Interviewer: The starting design is an antibody Fv against a nucleotidyltransferase family protein from Candidatus Manganitrophus noduliformans.

Target: MGFQERGSRGAFPVLDLYAELVQIIEALSKQKLPYALVGGIAVSLYTRPRATEDIDLLVREEDWSAIRSAMERLGYTVEANPMLLAQGRLLIRRLTKLSGEDFLVLDFLIPQTDEIASVLENRTRLSWQGRDLWIAAVQDLKRLKALRGSLQDKADIEALEGGGEG

Starting design: VH: EVQLLESGGGLVQPGGSLRLSCAVSGITLSDYAMNWVRQAPGKGLEWIGIIVDEINTDYATWAKGRFTISRDNSKNTVYLQMNSLRAEDTAVYYCARDLYPESFDKILDLWGQGTLVTVSS VL: DIQMTQSPSSVSASVGDRVTITCQSSPSAFIDKLSWYQQKPGKAPKLLIYETSSLQSGVPSRFSGSGSGTDFTLTISSLQPEDFATYYCGGVPLDDNSLTFGGGTKVEIK

How does it sit?

Designer: Heavy-chain loops meet the target around M83, Q87, I92 and R148, and light-chain loops around N81, L98 and F103. Every structure and binding verdict here comes from computation, not experiment. Numbering is sequential along each chain, and residues without a chain label are the target's. The best design so far is our reference.

Interviewer: Heavy-chain E102 touches L85 and forms a salt bridge with R148, near the like-charged D153. Is heavy-chain E102W an upgrade?

Designer: No, a predicted downgrade, with no reliable pose. Losing the salt bridge may hurt in this setting.

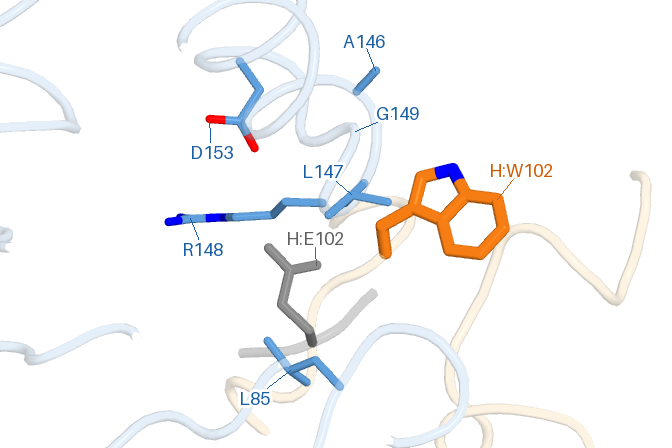
Heavy-chain E102W is overlaid on the reference pose, old side chain gray and new orange, with target residues including L85 and R148 blue. In every panel, a dashed line is a polar contact in that particular model; some don't hold up in repeat predictions, and the text doesn't count them.

Interviewer: Light-chain F30 rests against L98, E101 and F103. Does light-chain F30R bind more or less avidly?

Designer: Less avidly, by prediction. Its placement is uncertain, though lost aromatic packing could contribute.

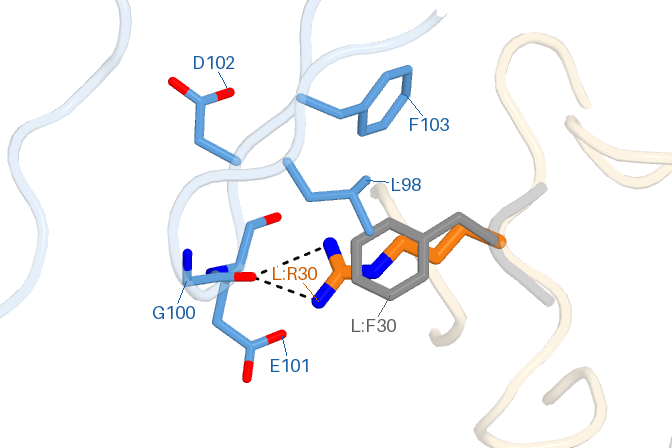
Light-chain F30R appears with target L98, E101 and F103.

Interviewer: Light-chain L94 touches T96 and F103. Is light-chain L94Y a better binder?

Designer: It is predicted to be poorer. No dependable pose shows why.

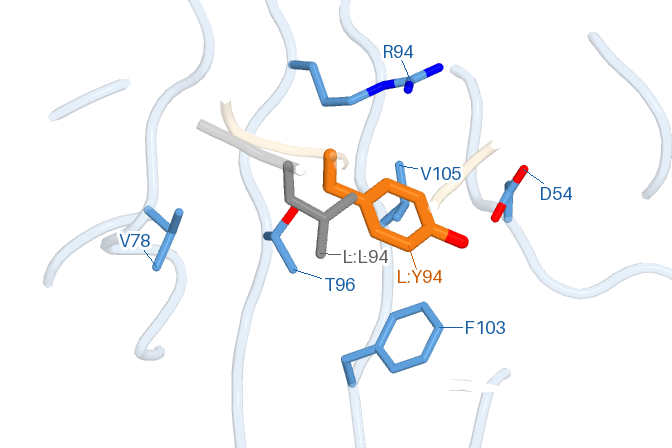
Light-chain L94Y appears with target T96 and F103.

Interviewer: Heavy-chain N56 grazes L84, Q87 and G88. Does heavy-chain N56D bind less well?

Designer: No, predicted binding is far better, and this becomes the reference. Aspartate settles against L84 and Q87 and hydrogen-bonds to the Q87 and G88 backbone, while heavy-chain I55 gains contact with Q87. A carboxylate probably suits this loop because it accepts backbone hydrogen bonds more strongly than a neutral amide.

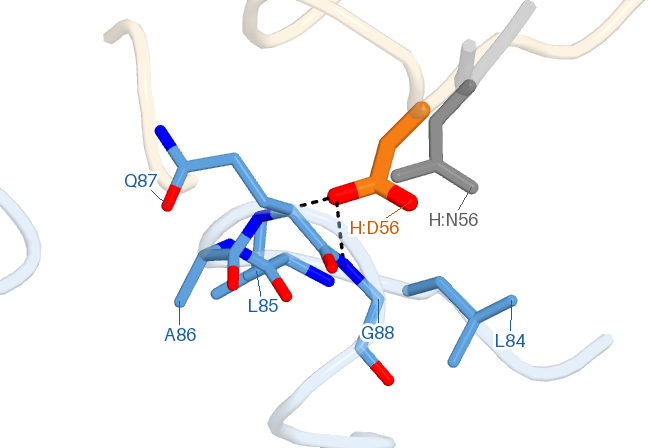
Heavy-chain N56D appears with target L84, Q87 and G88.

Interviewer: What does replacing that loop-binding aspartate, through heavy-chain D56W, do to affinity?

Designer: It sharply reduces predicted affinity. Tryptophan lies against M83 and L84, apparently a poor exchange for the backbone bonds.

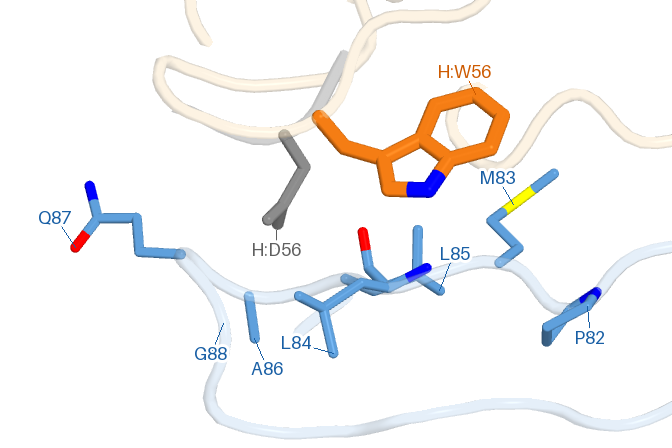
Heavy-chain D56W appears with target M83, L84 and Q87.

Interviewer: Heavy-chain V52 skims L84 and L85, and light-chain D96 hydrogen-bonds to N81. Is combining heavy-chain V52I and D56M with light-chain L94V and D96E an improvement?

Designer: No, a large predicted downgrade, without a trustworthy pose. Losing the aspartate's loop bonds is a plausible cause, but no mutation is isolated.

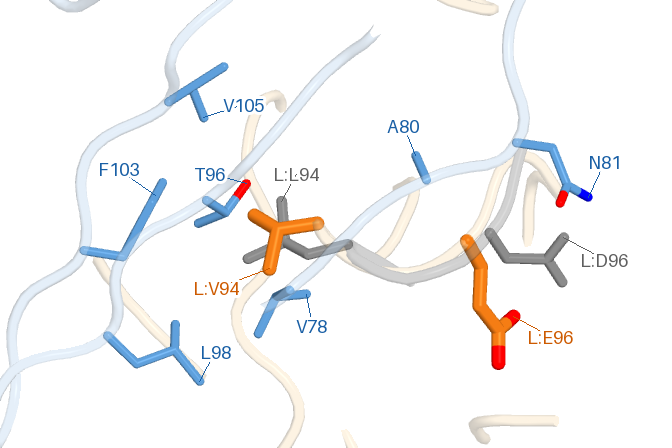
Light-chain L94V and D96E appear with target N81, T96 and F103.

Interviewer: Heavy-chain E102K reverses the charge paired with R148. Is binding tighter or looser?

Designer: Far looser in the prediction. The pose is unresolved, but lysine would plausibly repel R148.

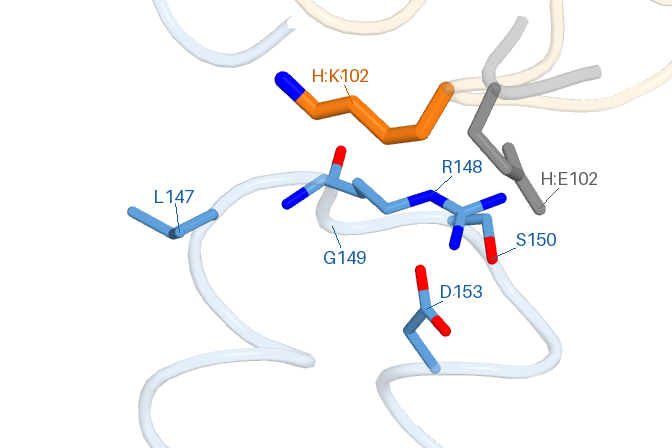
Heavy-chain E102K is overlaid on the reference pose near target R148 and D153.

Interviewer: Heavy-chain D56E lengthens the acid that bonds to Q87 and G88. Is that a better binder?

Designer: A far poorer one, as computed, with no settled placement. Charge alone seems insufficient: the extra methylene may misplace the carboxylate.

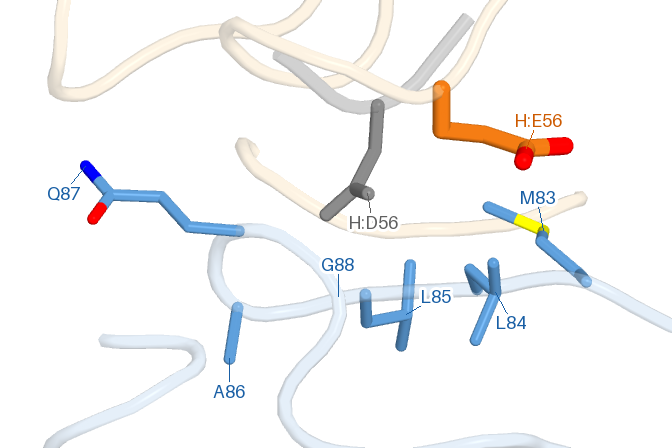
Heavy-chain D56E appears with target Q87 and G88.

Interviewer: Light-chain F30N removes the ring beside L98, E101 and F103. Does it bind less well?

Designer: Yes, much less well in the model. Asparagine keeps only L98, suggesting that a small polar side chain covers too little of this patch.

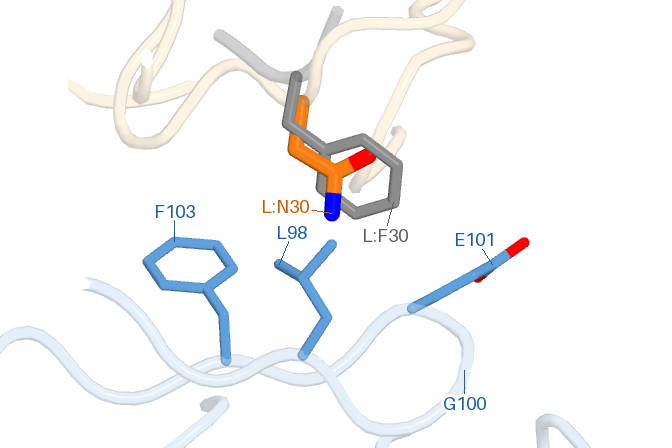
Light-chain F30N appears with target L98, E101 and F103.

Interviewer: Heavy-chain E54 hydrogen-bonds to Q87, and light-chain D95 brushes V78, E79 and A80. What do heavy-chain E54D and D56G, plus light-chain L94F and D95S, do to affinity?

Designer: Predicted affinity falls steeply. No clear pose apportions the blame, though glycine has no side chain to replace the aspartate's bonds.

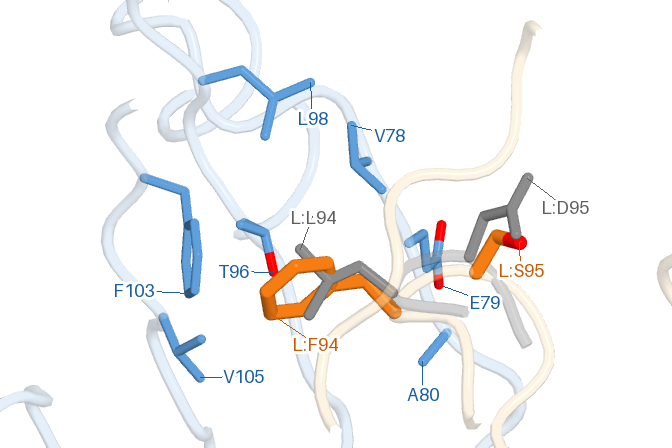
Light-chain L94F and D95S are overlaid on the reference pose near target V78 and F103.

Interviewer: Heavy-chain S103 grazes M83, heavy-chain F104 contacts M83, I92 and R94, and light-chain D32 touches F103. Are heavy-chain D56Y, S103Q and F104W with light-chain D32H an upgrade?

Designer: No, a major predicted downgrade. Tyrosine meets M83 and L84, glutamine skims M83 and R148, and tryptophan adds P82. Histidine touches F103 and V105 and hydrogen-bonds to target D54. These gains may fail to offset the lost backbone bonds at Q87 and G88.

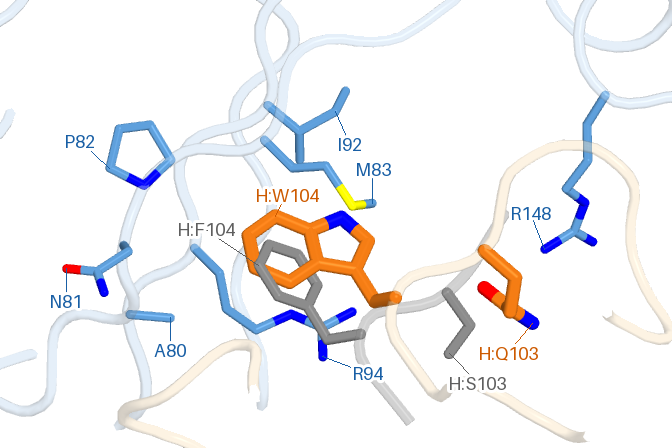
Heavy-chain F104W and S103Q appear with target M83, I92 and R148.

Interviewer: Heavy-chain E102W and F104Y with light-chain F30R and D96S alter the contacts at R148, I92, L98 and N81, respectively. Is binding more or less avid?

Designer: More avid, by prediction, so all four join heavy-chain N56D in the reference. Tryptophan lies against L85, L147 and R148. Tyrosine keeps the ring's contacts, adds A80 and hydrogen-bonds to the N81 and I92 backbone. Arginine touches L98 and bonds to the G100 backbone, while serine only brushes A80 and N81.

The tryptophan and arginine each lose alone in the starting design, so context appears to matter. Tyrosine's hydroxyl may supply extra anchoring, but no variant isolates that gain.

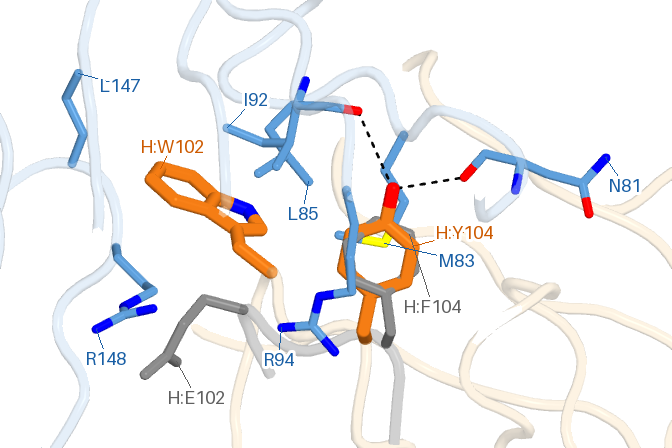
Heavy-chain F104Y and E102W appear with target N81, I92 and R148.

Interviewer: Heavy-chain D53 bonds to the A86 and Q87 backbone, heavy-chain K106 has no lasting target contact, and light-chain L94 now touches F103. Do heavy-chain D53T and K106E with light-chain R30K and L94R make a better binder?

Designer: No, a far poorer predicted binder, with no reliable pose. Disturbed backbone bonds or a charge beside F103 could contribute.

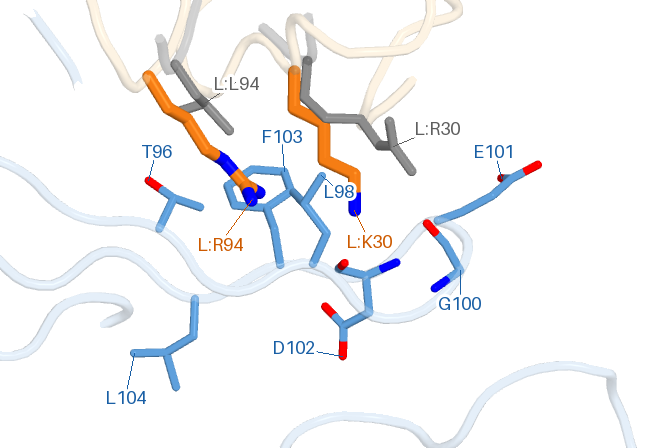
Light-chain L94R and R30K are overlaid on the reference pose near target L98, G100 and F103.

Interviewer: Light-chain N97 touches N81 and bonds to the P82 backbone. Do heavy-chain D53L and D56E with light-chain D95R and N97D weaken binding?

Designer: Yes, greatly, as modelled. The pose is uncertain. Heavy-chain D56E is suspect because it also loses alone, but the others may share responsibility.

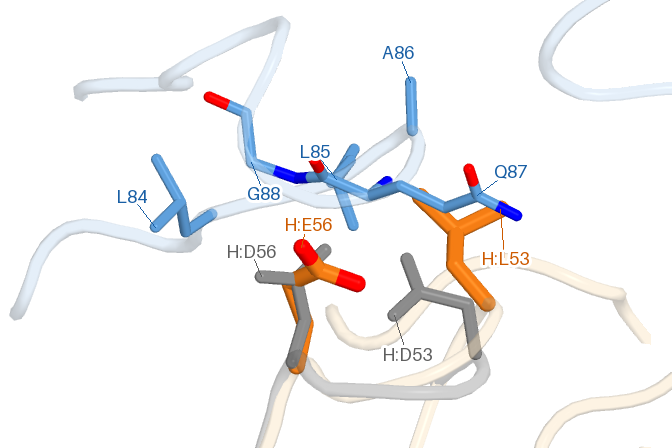
Heavy-chain D56E and D53L are overlaid on the reference pose near target A86, Q87 and G88.

Interviewer: Heavy-chain Y104V replaces the tyrosine bonded to N81 and I92. What happens to affinity?

Designer: Computed affinity drops sharply. Valine reaches only M83, although light-chain N97 gains a bond to the N81 backbone. Losing both ring and hydroxyl probably explains the fall.

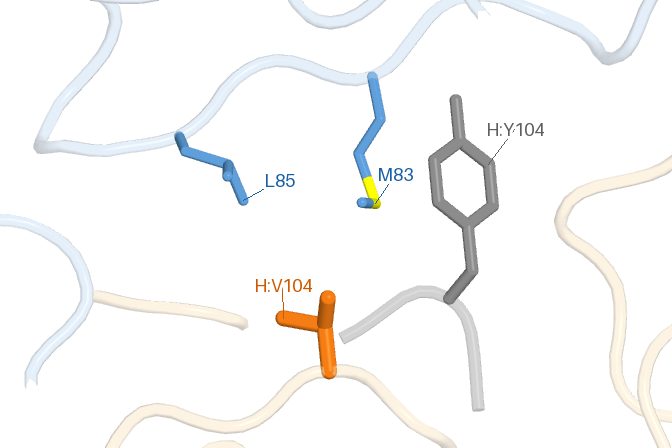
Heavy-chain Y104V appears near target M83 and L85, with the reference overlaid on the variant's pose.

Interviewer: Heavy-chain D56 now touches L84, L85 and Q87 and retains its backbone bonds. Is the reversion, heavy-chain D56N, an upgrade?

Designer: No, a large predicted downgrade. Asparagine keeps only L84, and heavy-chain I55 loses Q87. Heavy-chain D53, Y100 and W102 gain contacts with target G88, S150 and L90, respectively, but these apparently cannot replace the carboxylate's bonds.

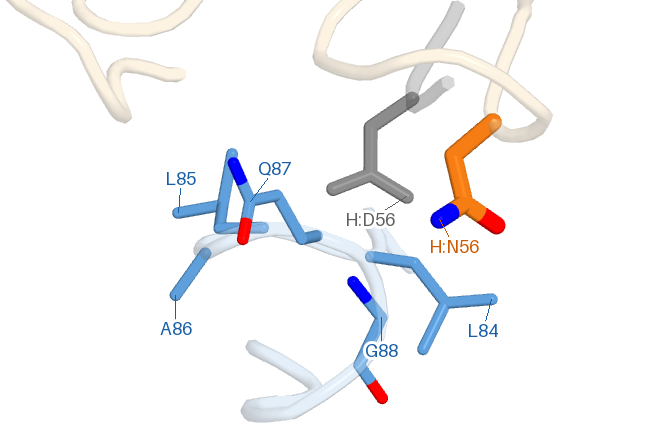
Heavy-chain D56N appears with target L84, Q87 and G88.

Interviewer: Which design is best overall?

Designer: The one carrying heavy-chain N56D, E102W and F104Y with light-chain F30R and D96S. Its interface is confidently modelled, and it is predicted to bind far better than the start.

Final design: VH: EVQLLESGGGLVQPGGSLRLSCAVSGITLSDYAMNWVRQAPGKGLEWIGIIVDEIDTDYATWAKGRFTISRDNSKNTVYLQMNSLRAEDTAVYYCARDLYPWSYDKILDLWGQGTLVTVSS VL: DIQMTQSPSSVSASVGDRVTITCQSSPSARIDKLSWYQQKPGKAPKLLIYETSSLQSGVPSRFSGSGSGTDFTLTISSLQPEDFATYYCGGVPLDSNSLTFGGGTKVEIK

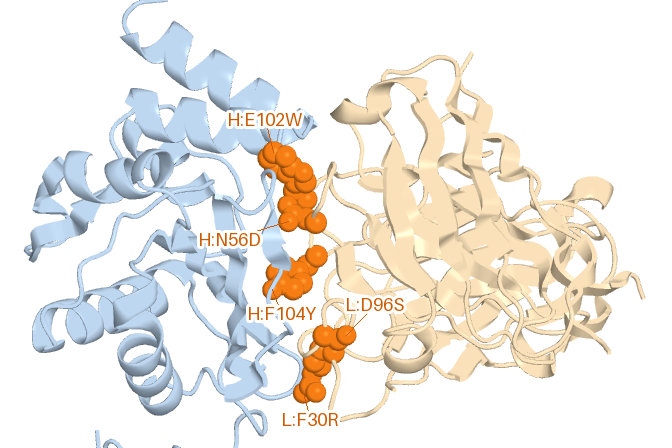
The final complex shows the target pale blue, the binder pale orange and the mutated side chains as orange spheres.

Interviewer: What does this target want from a binder?

Designer: The predictions favor side chains that hydrogen-bond to its backbone while packing alongside. The clearest case is aspartate at heavy-chain 56, facing Q87 and G88, with heavy-chain D53 holding the same loop. Heavy-chain 104 favors a ring against M83, I92 and R94, with tyrosine in the best combination. Heavy-chain W102 and light-chain R30 are supported only within that combination, while light-chain L94 and N97 maintain contact with target F103 and the N81–P82 loop.

They argue against a neutral, longer or bulky residue at heavy-chain 56, lysine at heavy-chain 102, valine at heavy-chain 104, asparagine at light-chain 30 and tyrosine at light-chain 94.